A tryptophan on one of the target's helices offers a broad, flat ring to any partner, with a second tryptophan and several charged side chains elsewhere in the site. The target is a universal stress protein from Streptosporangiales, possibly just one domain of it, and the binder is an 89-residue minibinder. Every structure and outcome here is computed, and none has been confirmed by experiment.

Target sequence: MIIAGVDGSRAGLEACAWAAREAVLRGTPLTVMHALPRWCVDTADGRYADVAGWMRRGGLDLLAVAEDRAHRERPGLKVETVLAAGDPRTR

Starting binder: MSFKERIKRKIKAGDAAALFEEAIDEAEEMLEEAEDDEELADEVEEYLHSIRLGYSIYKFDAENGIEISEKDLLAFFIYLNDKRKELLQ

Helix 3 of the starting binder runs past target Pro37, Trp54 and Met55, while helix 4 meets target Trp39, Tyr48 and Val51. Each trial mutates the incumbent, the best binder so far.

## Trial 1

Does predicted binding go down after I68L+Y79F? No, it stays about level. Binder position 68, in a loop, makes no steady contact either way. On helix 4, Phe79 lacks the hydroxyl that hydrogen-bonds to target Trp39, but still lies against Trp39 and Tyr48 and adds Val51. The ring may matter more than the hydroxyl. The incumbent stays.

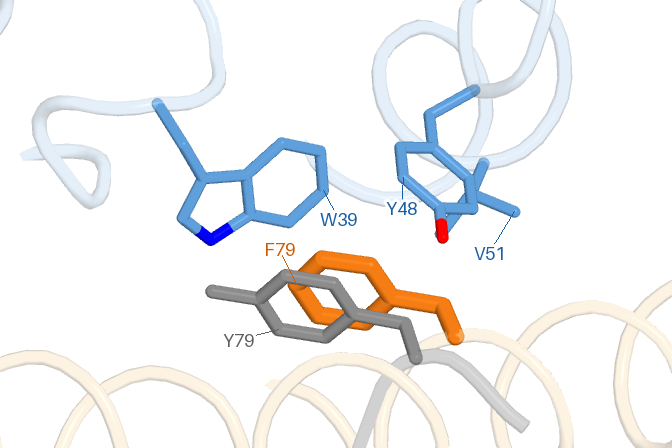
Y79F beside target Trp39, Tyr48 and Val51, with the old side chain gray, the new one orange and target residues blue. Only one of the repeated predictions is pictured each time, with dashes for its possible hydrogen bonds; only those that persist from model to model count as bonds in the text.

## Trial 2

Is R52Y+D82P a gain, a loss or neutral? It is a predicted loss, and is dropped. Binder Arg52 has no steady contact to lose, but Asp82 gives up a salt bridge with target Arg47 and a hydrogen bond to Tyr48. Proline can make neither and tends to disrupt helices. The variant cannot be placed reliably, so that explanation is tentative.

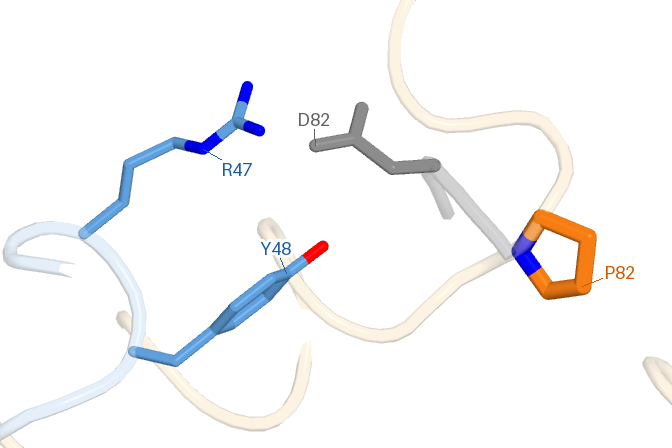
D82P with target Arg47 and Tyr48.

## Trial 3

What does D42R+E46D do to binding? It leaves predicted binding essentially unchanged. On helix 3, Arg42 loses the aspartate's salt bridge with target Arg89, and the shorter Asp46 only grazes target Arg38, whose backbone the glutamate hydrogen-bonds. These polar contacts seem dispensable, but the incumbent stands.

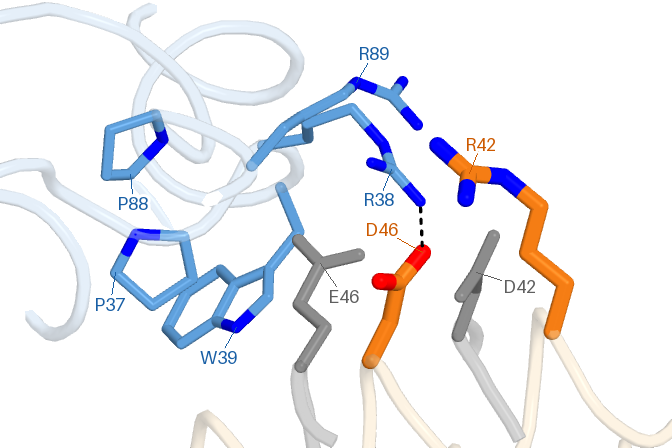
E46D and D42R near target Arg38 and Arg89.

## Trial 4

How would E46Y+F60R change engagement with the target? It weakens modelled engagement. The binder loses Glu46's hydrogen bond and the Phe60 ring that rests on target Asp61 and Val65. With no trustworthy model of the complex, neither mutation can be singled out, and both are discarded.

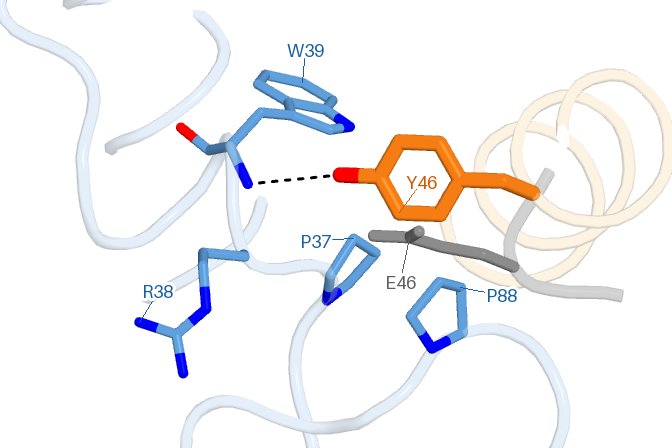
E46Y near target Pro37, Arg38 and Trp39.

## Trial 5

Is binding expected to fall with E46G+S56N? No, it rises, and this becomes the incumbent. Gly46 makes no steady contact. Further along helix 3, where serine only brushes target Gly8, Asn56 settles against it and hydrogen-bonds to the backbone of Asp7. Binder Asp61 also gains links to target Trp54 and Arg57. Either mutation could be responsible.

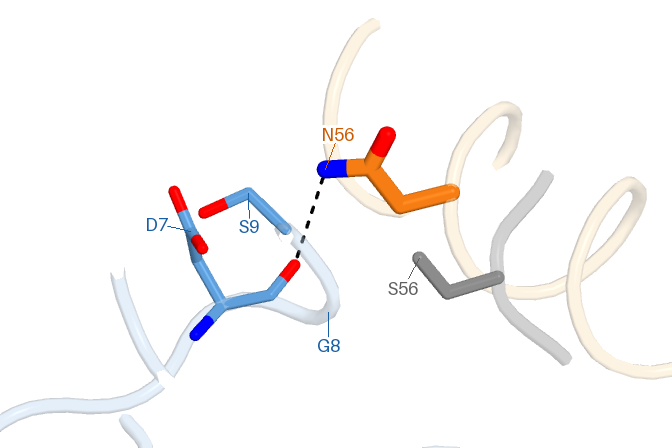
S56N beside target Asp7 and Gly8.

## Trial 6

Where does A75V+Y79S belong among gains, losses and neutral changes? The prediction puts it with the losses. Val75 scarcely reaches target Val51, which the alanine sits against. Ser79 keeps contact with target Tyr48 but loses Trp39. Since phenylalanine is tolerated here, the missing ring is a plausible cause, though branched valine also suits helices poorly. Neither is kept.

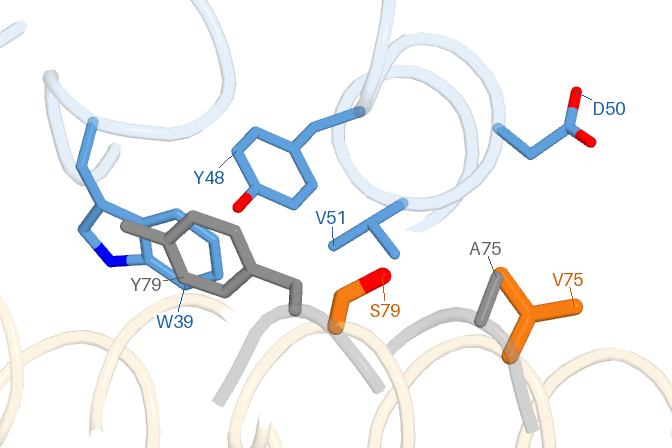
Y79S and A75V with target Trp39, Tyr48 and Val51.

## Trial 7

What effect does F60N have? It enhances predicted binding and is carried forward. In the incumbent, binder Phe60 touches target Asp61, Leu62 and Val65, whereas Asn60 touches only Leu62. The shrinking contact does not explain the gain. Perhaps a small, neutral, polar group sits more comfortably near the target's aspartate.

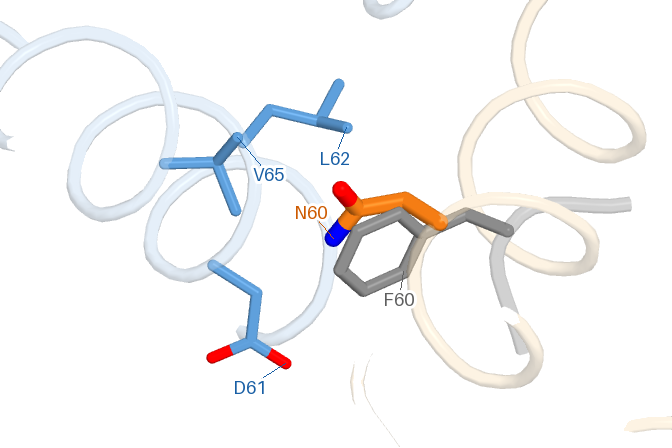
F60N with target Asp61, Leu62 and Val65.

## Trial 8

What happens to engagement under E43Y+A75K? In the model it weakens sharply, and the pair is rejected. Binder position 43 has no steady contact before or after. Lys75 reaches target Asp50 and forms a salt bridge, which alanine cannot. The contacts leave the loss unexplained, and show that an extra charge pair guarantees nothing.

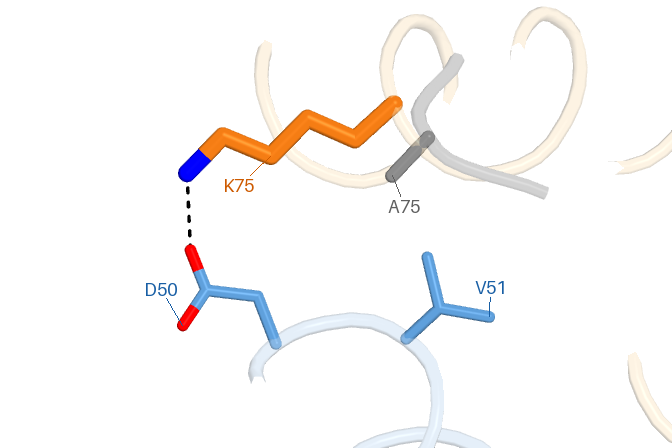
A75K with target Asp50 and Val51.

## Trial 9

Does D42R+N56L lower predicted binding? Yes, steeply. Arg42 loses only a faint contact with target Arg89. Leu56 presses against target Asp7, Gly8 and Leu62, but cannot make asparagine's hydrogen bond. D42R was tolerated in an earlier pairing, so suspicion falls on a bulky, greasy side chain beside this polar loop. The incumbent remains.

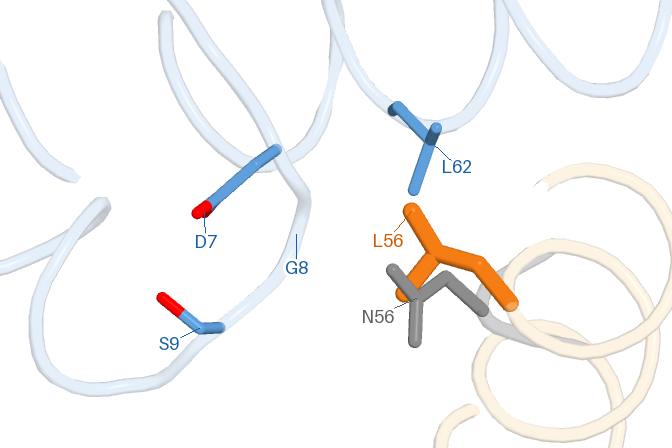
N56L with target Asp7, Gly8 and Leu62.

## Trial 10

Should we call H49F+E63D a gain, a loss or neutral? A loss, by the prediction. On helix 3, Phe49 lies on target Pro37 and Pro88, where histidine only skims Asp87. Asp63 keeps the glutamate's salt bridge with target Arg10. Nothing in these contacts accounts for the decline, and the pair is set aside.

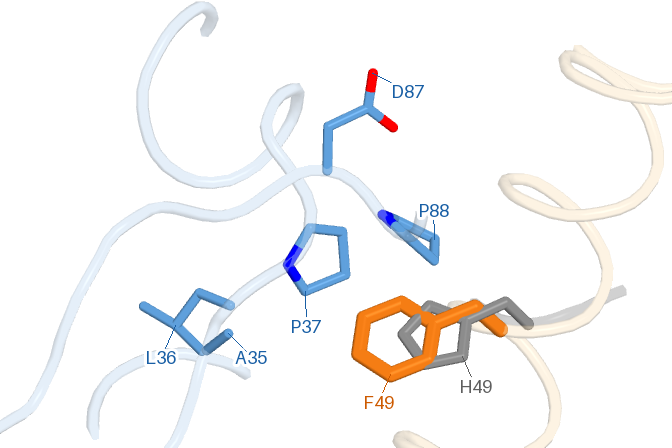
H49F with target Pro37, Asp87 and Pro88.

## Trial 11

What does L53V+D61Y do to binding? It improves it in the model, giving a new incumbent. The smaller Val53 lets go of target His34 but keeps Pro37 and Met55. Binder Asp61 sits close to the target's own Asp61, like charge against like, whereas Tyr61 rests on it and hydrogen-bonds to it. Relieving that repulsion probably helps, though valine's share is unknown.

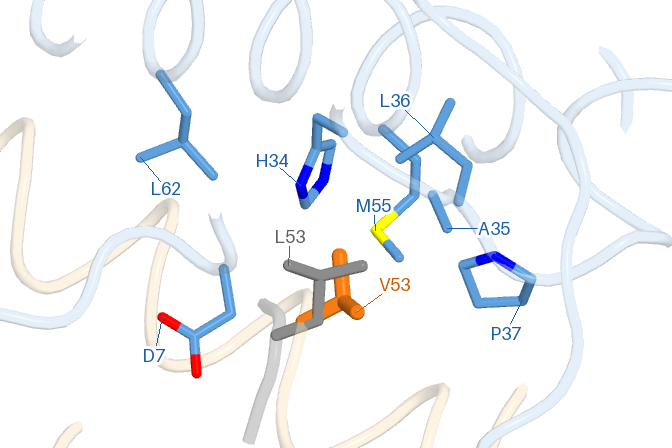
L53V with target His34, Pro37 and Met55.

## Trial 12

How would I57A+Y79E alter engagement? It greatly weakens predicted engagement and is discarded. Binder Ile57 covers target Trp54, Met55, Gly58 and Leu62, and Tyr79 sits against target Trp39 and Tyr48. Losing two large side chains from mostly nonpolar surfaces probably undermines the interface, but no dependable pose emerges to show how.

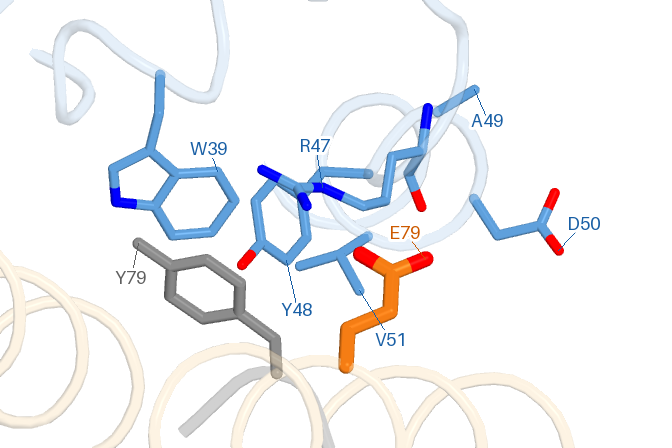
Y79E near target Trp39, Tyr48 and Val51.

## Trial 13

Does predicted binding drop with A75M? No, it holds about steady. Binder Met75 reaches target Tyr48 and Val51, where alanine hardly touches Val51. The position evidently has room for a flexible nonpolar chain, but filling it brings no clear benefit, so alanine stays.

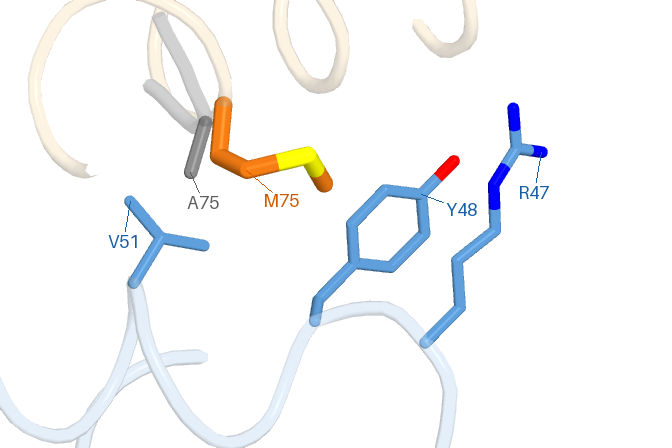
A75M with target Tyr48 and Val51.

## Trial 14

Is N56G+E63D neutral, a loss or a gain? It is a computed gain, and both mutations are kept. Gly56 gives up the hydrogen bond to target Asp7 and only brushes Asp7, Gly8 and Leu62, so that bond is not essential. Asp63 forms a salt bridge with target Arg10, which Glu63 does not hold steadily in this incumbent. Less bulk, the charge pair or both may help.

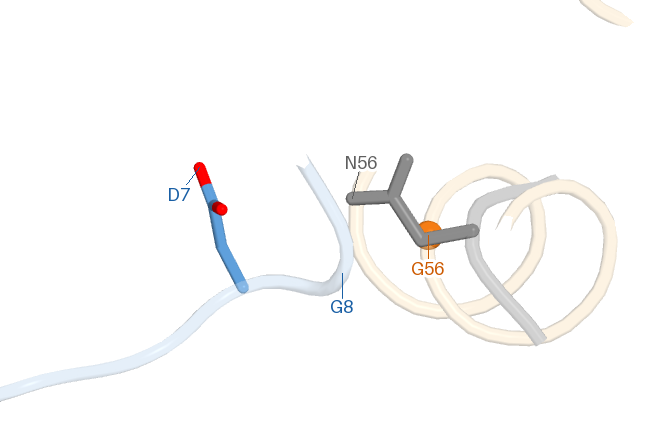
N56G beside target Asp7 and Gly8.

## Trial 15

What does H49F+I68V do? It enhances predicted binding and becomes the incumbent. Binder His49 touches target Pro37 and hydrogen-bonds to the backbone of Ala35. Phe49 trades that bond for a spread across Ala35, Leu36, Pro37, Gly86 and Asp87. In the binder's loop, Val68 meets target Trp54, with which isoleucine has no steady contact. H49F was part of a loss in trial 10, so its worth may depend on the surrounding residues.

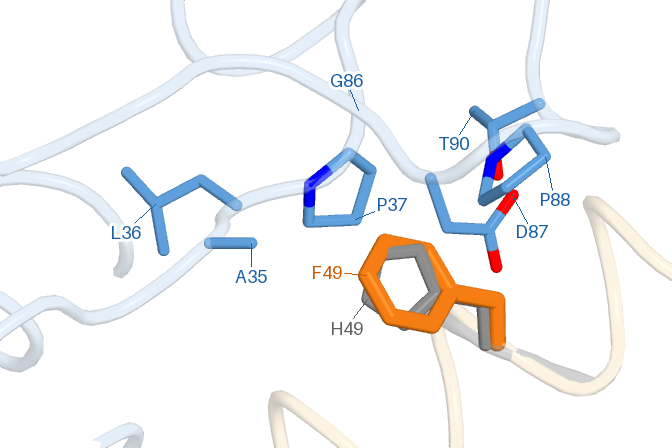
H49F with target Ala35, Leu36, Pro37, Gly86 and Asp87.

## Trial 16

How does engagement respond to F49Y+N60D? It weakens, according to the model. Tyr49 hydrogen-bonds to the backbone of target Ala35 and touches Pro37 and Pro88, but loses phenylalanine's broad fit. Asp60 still meets target Leu62, while bringing negative charge near target Asp61. Either could cost something, and neither is kept.

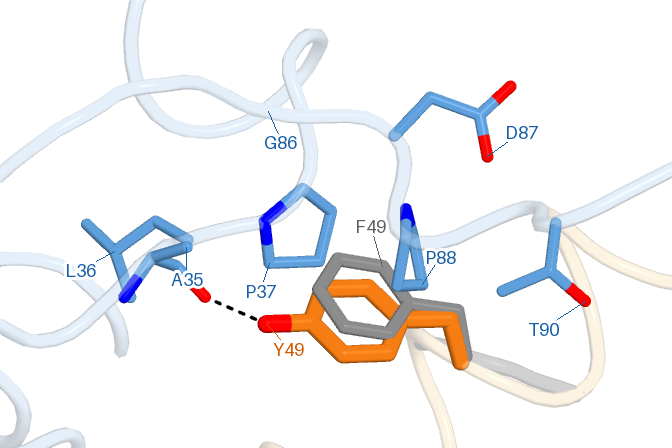
F49Y with target Ala35, Pro37 and Pro88.

## Trial 17

Is binding predicted to go down after F49L+V68H? Yes, it goes down, and the incumbent holds. Binder Leu49 retains only target Pro37 from the patch that phenylalanine covers, and His68 loses valine's contact with target Trp54. Both reduce nonpolar contact, the likely cause.

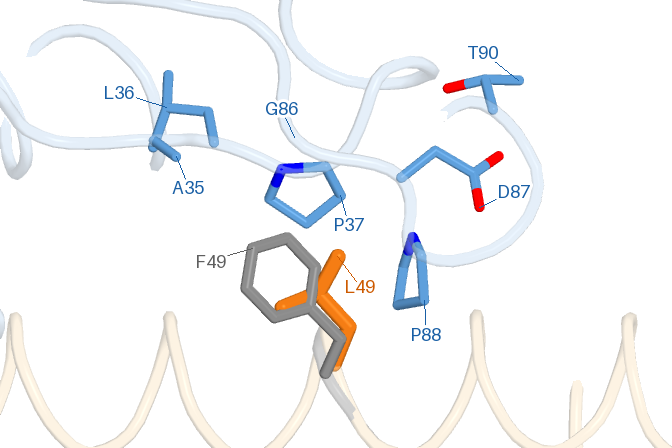
F49L with target Ala35, Pro37 and Gly86.

## What the target wants

The best design is the one from trial 15, carrying E46G+H49F+L53V+S56G+F60N+D61Y+E63D+I68V relative to the start. Its predicted binding is far better, and its interface is modelled with confidence.

Final binder: MSFKERIKRKIKAGDAAALFEEAIDEAEEMLEEAEDDEELADEVEGYLFSIRVGYGIYKNYADNGIEVSEKDLLAFFIYLNDKRKELLQ

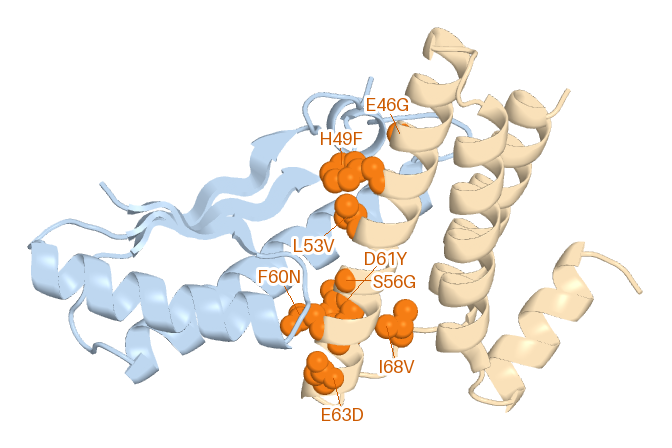
The whole final complex, with the target pale blue, the binder pale orange and side chains that differ from the start as orange spheres.

The predictions favor a nonpolar core, with binder Val53, Ile57, Val68 and Phe76 together covering target Pro37, Val51, Trp54 and Met55. They favor aromatic rings at two further binder positions: phenylalanine at 49, across target Ala35 to Pro37, and a ring at 79, against target Trp39 and Tyr48.

Around that core, they favor small binder residues at 46 and 56, neutral asparagine at 60, tyrosine at 61 facing the target's Asp61, and aspartates at 63 and 82 to pair with target Arg10 and Arg47. Most of these preferences come from paired mutations, so individual credit is uncertain.

The predictions argue against stripping the large side chains from binder positions 57 and 79, putting leucine at 56 or proline at 82, and placing negative charge near target Asp61. Extra contacts alone, such as those of methionine or lysine at binder position 75, bring no predicted gain.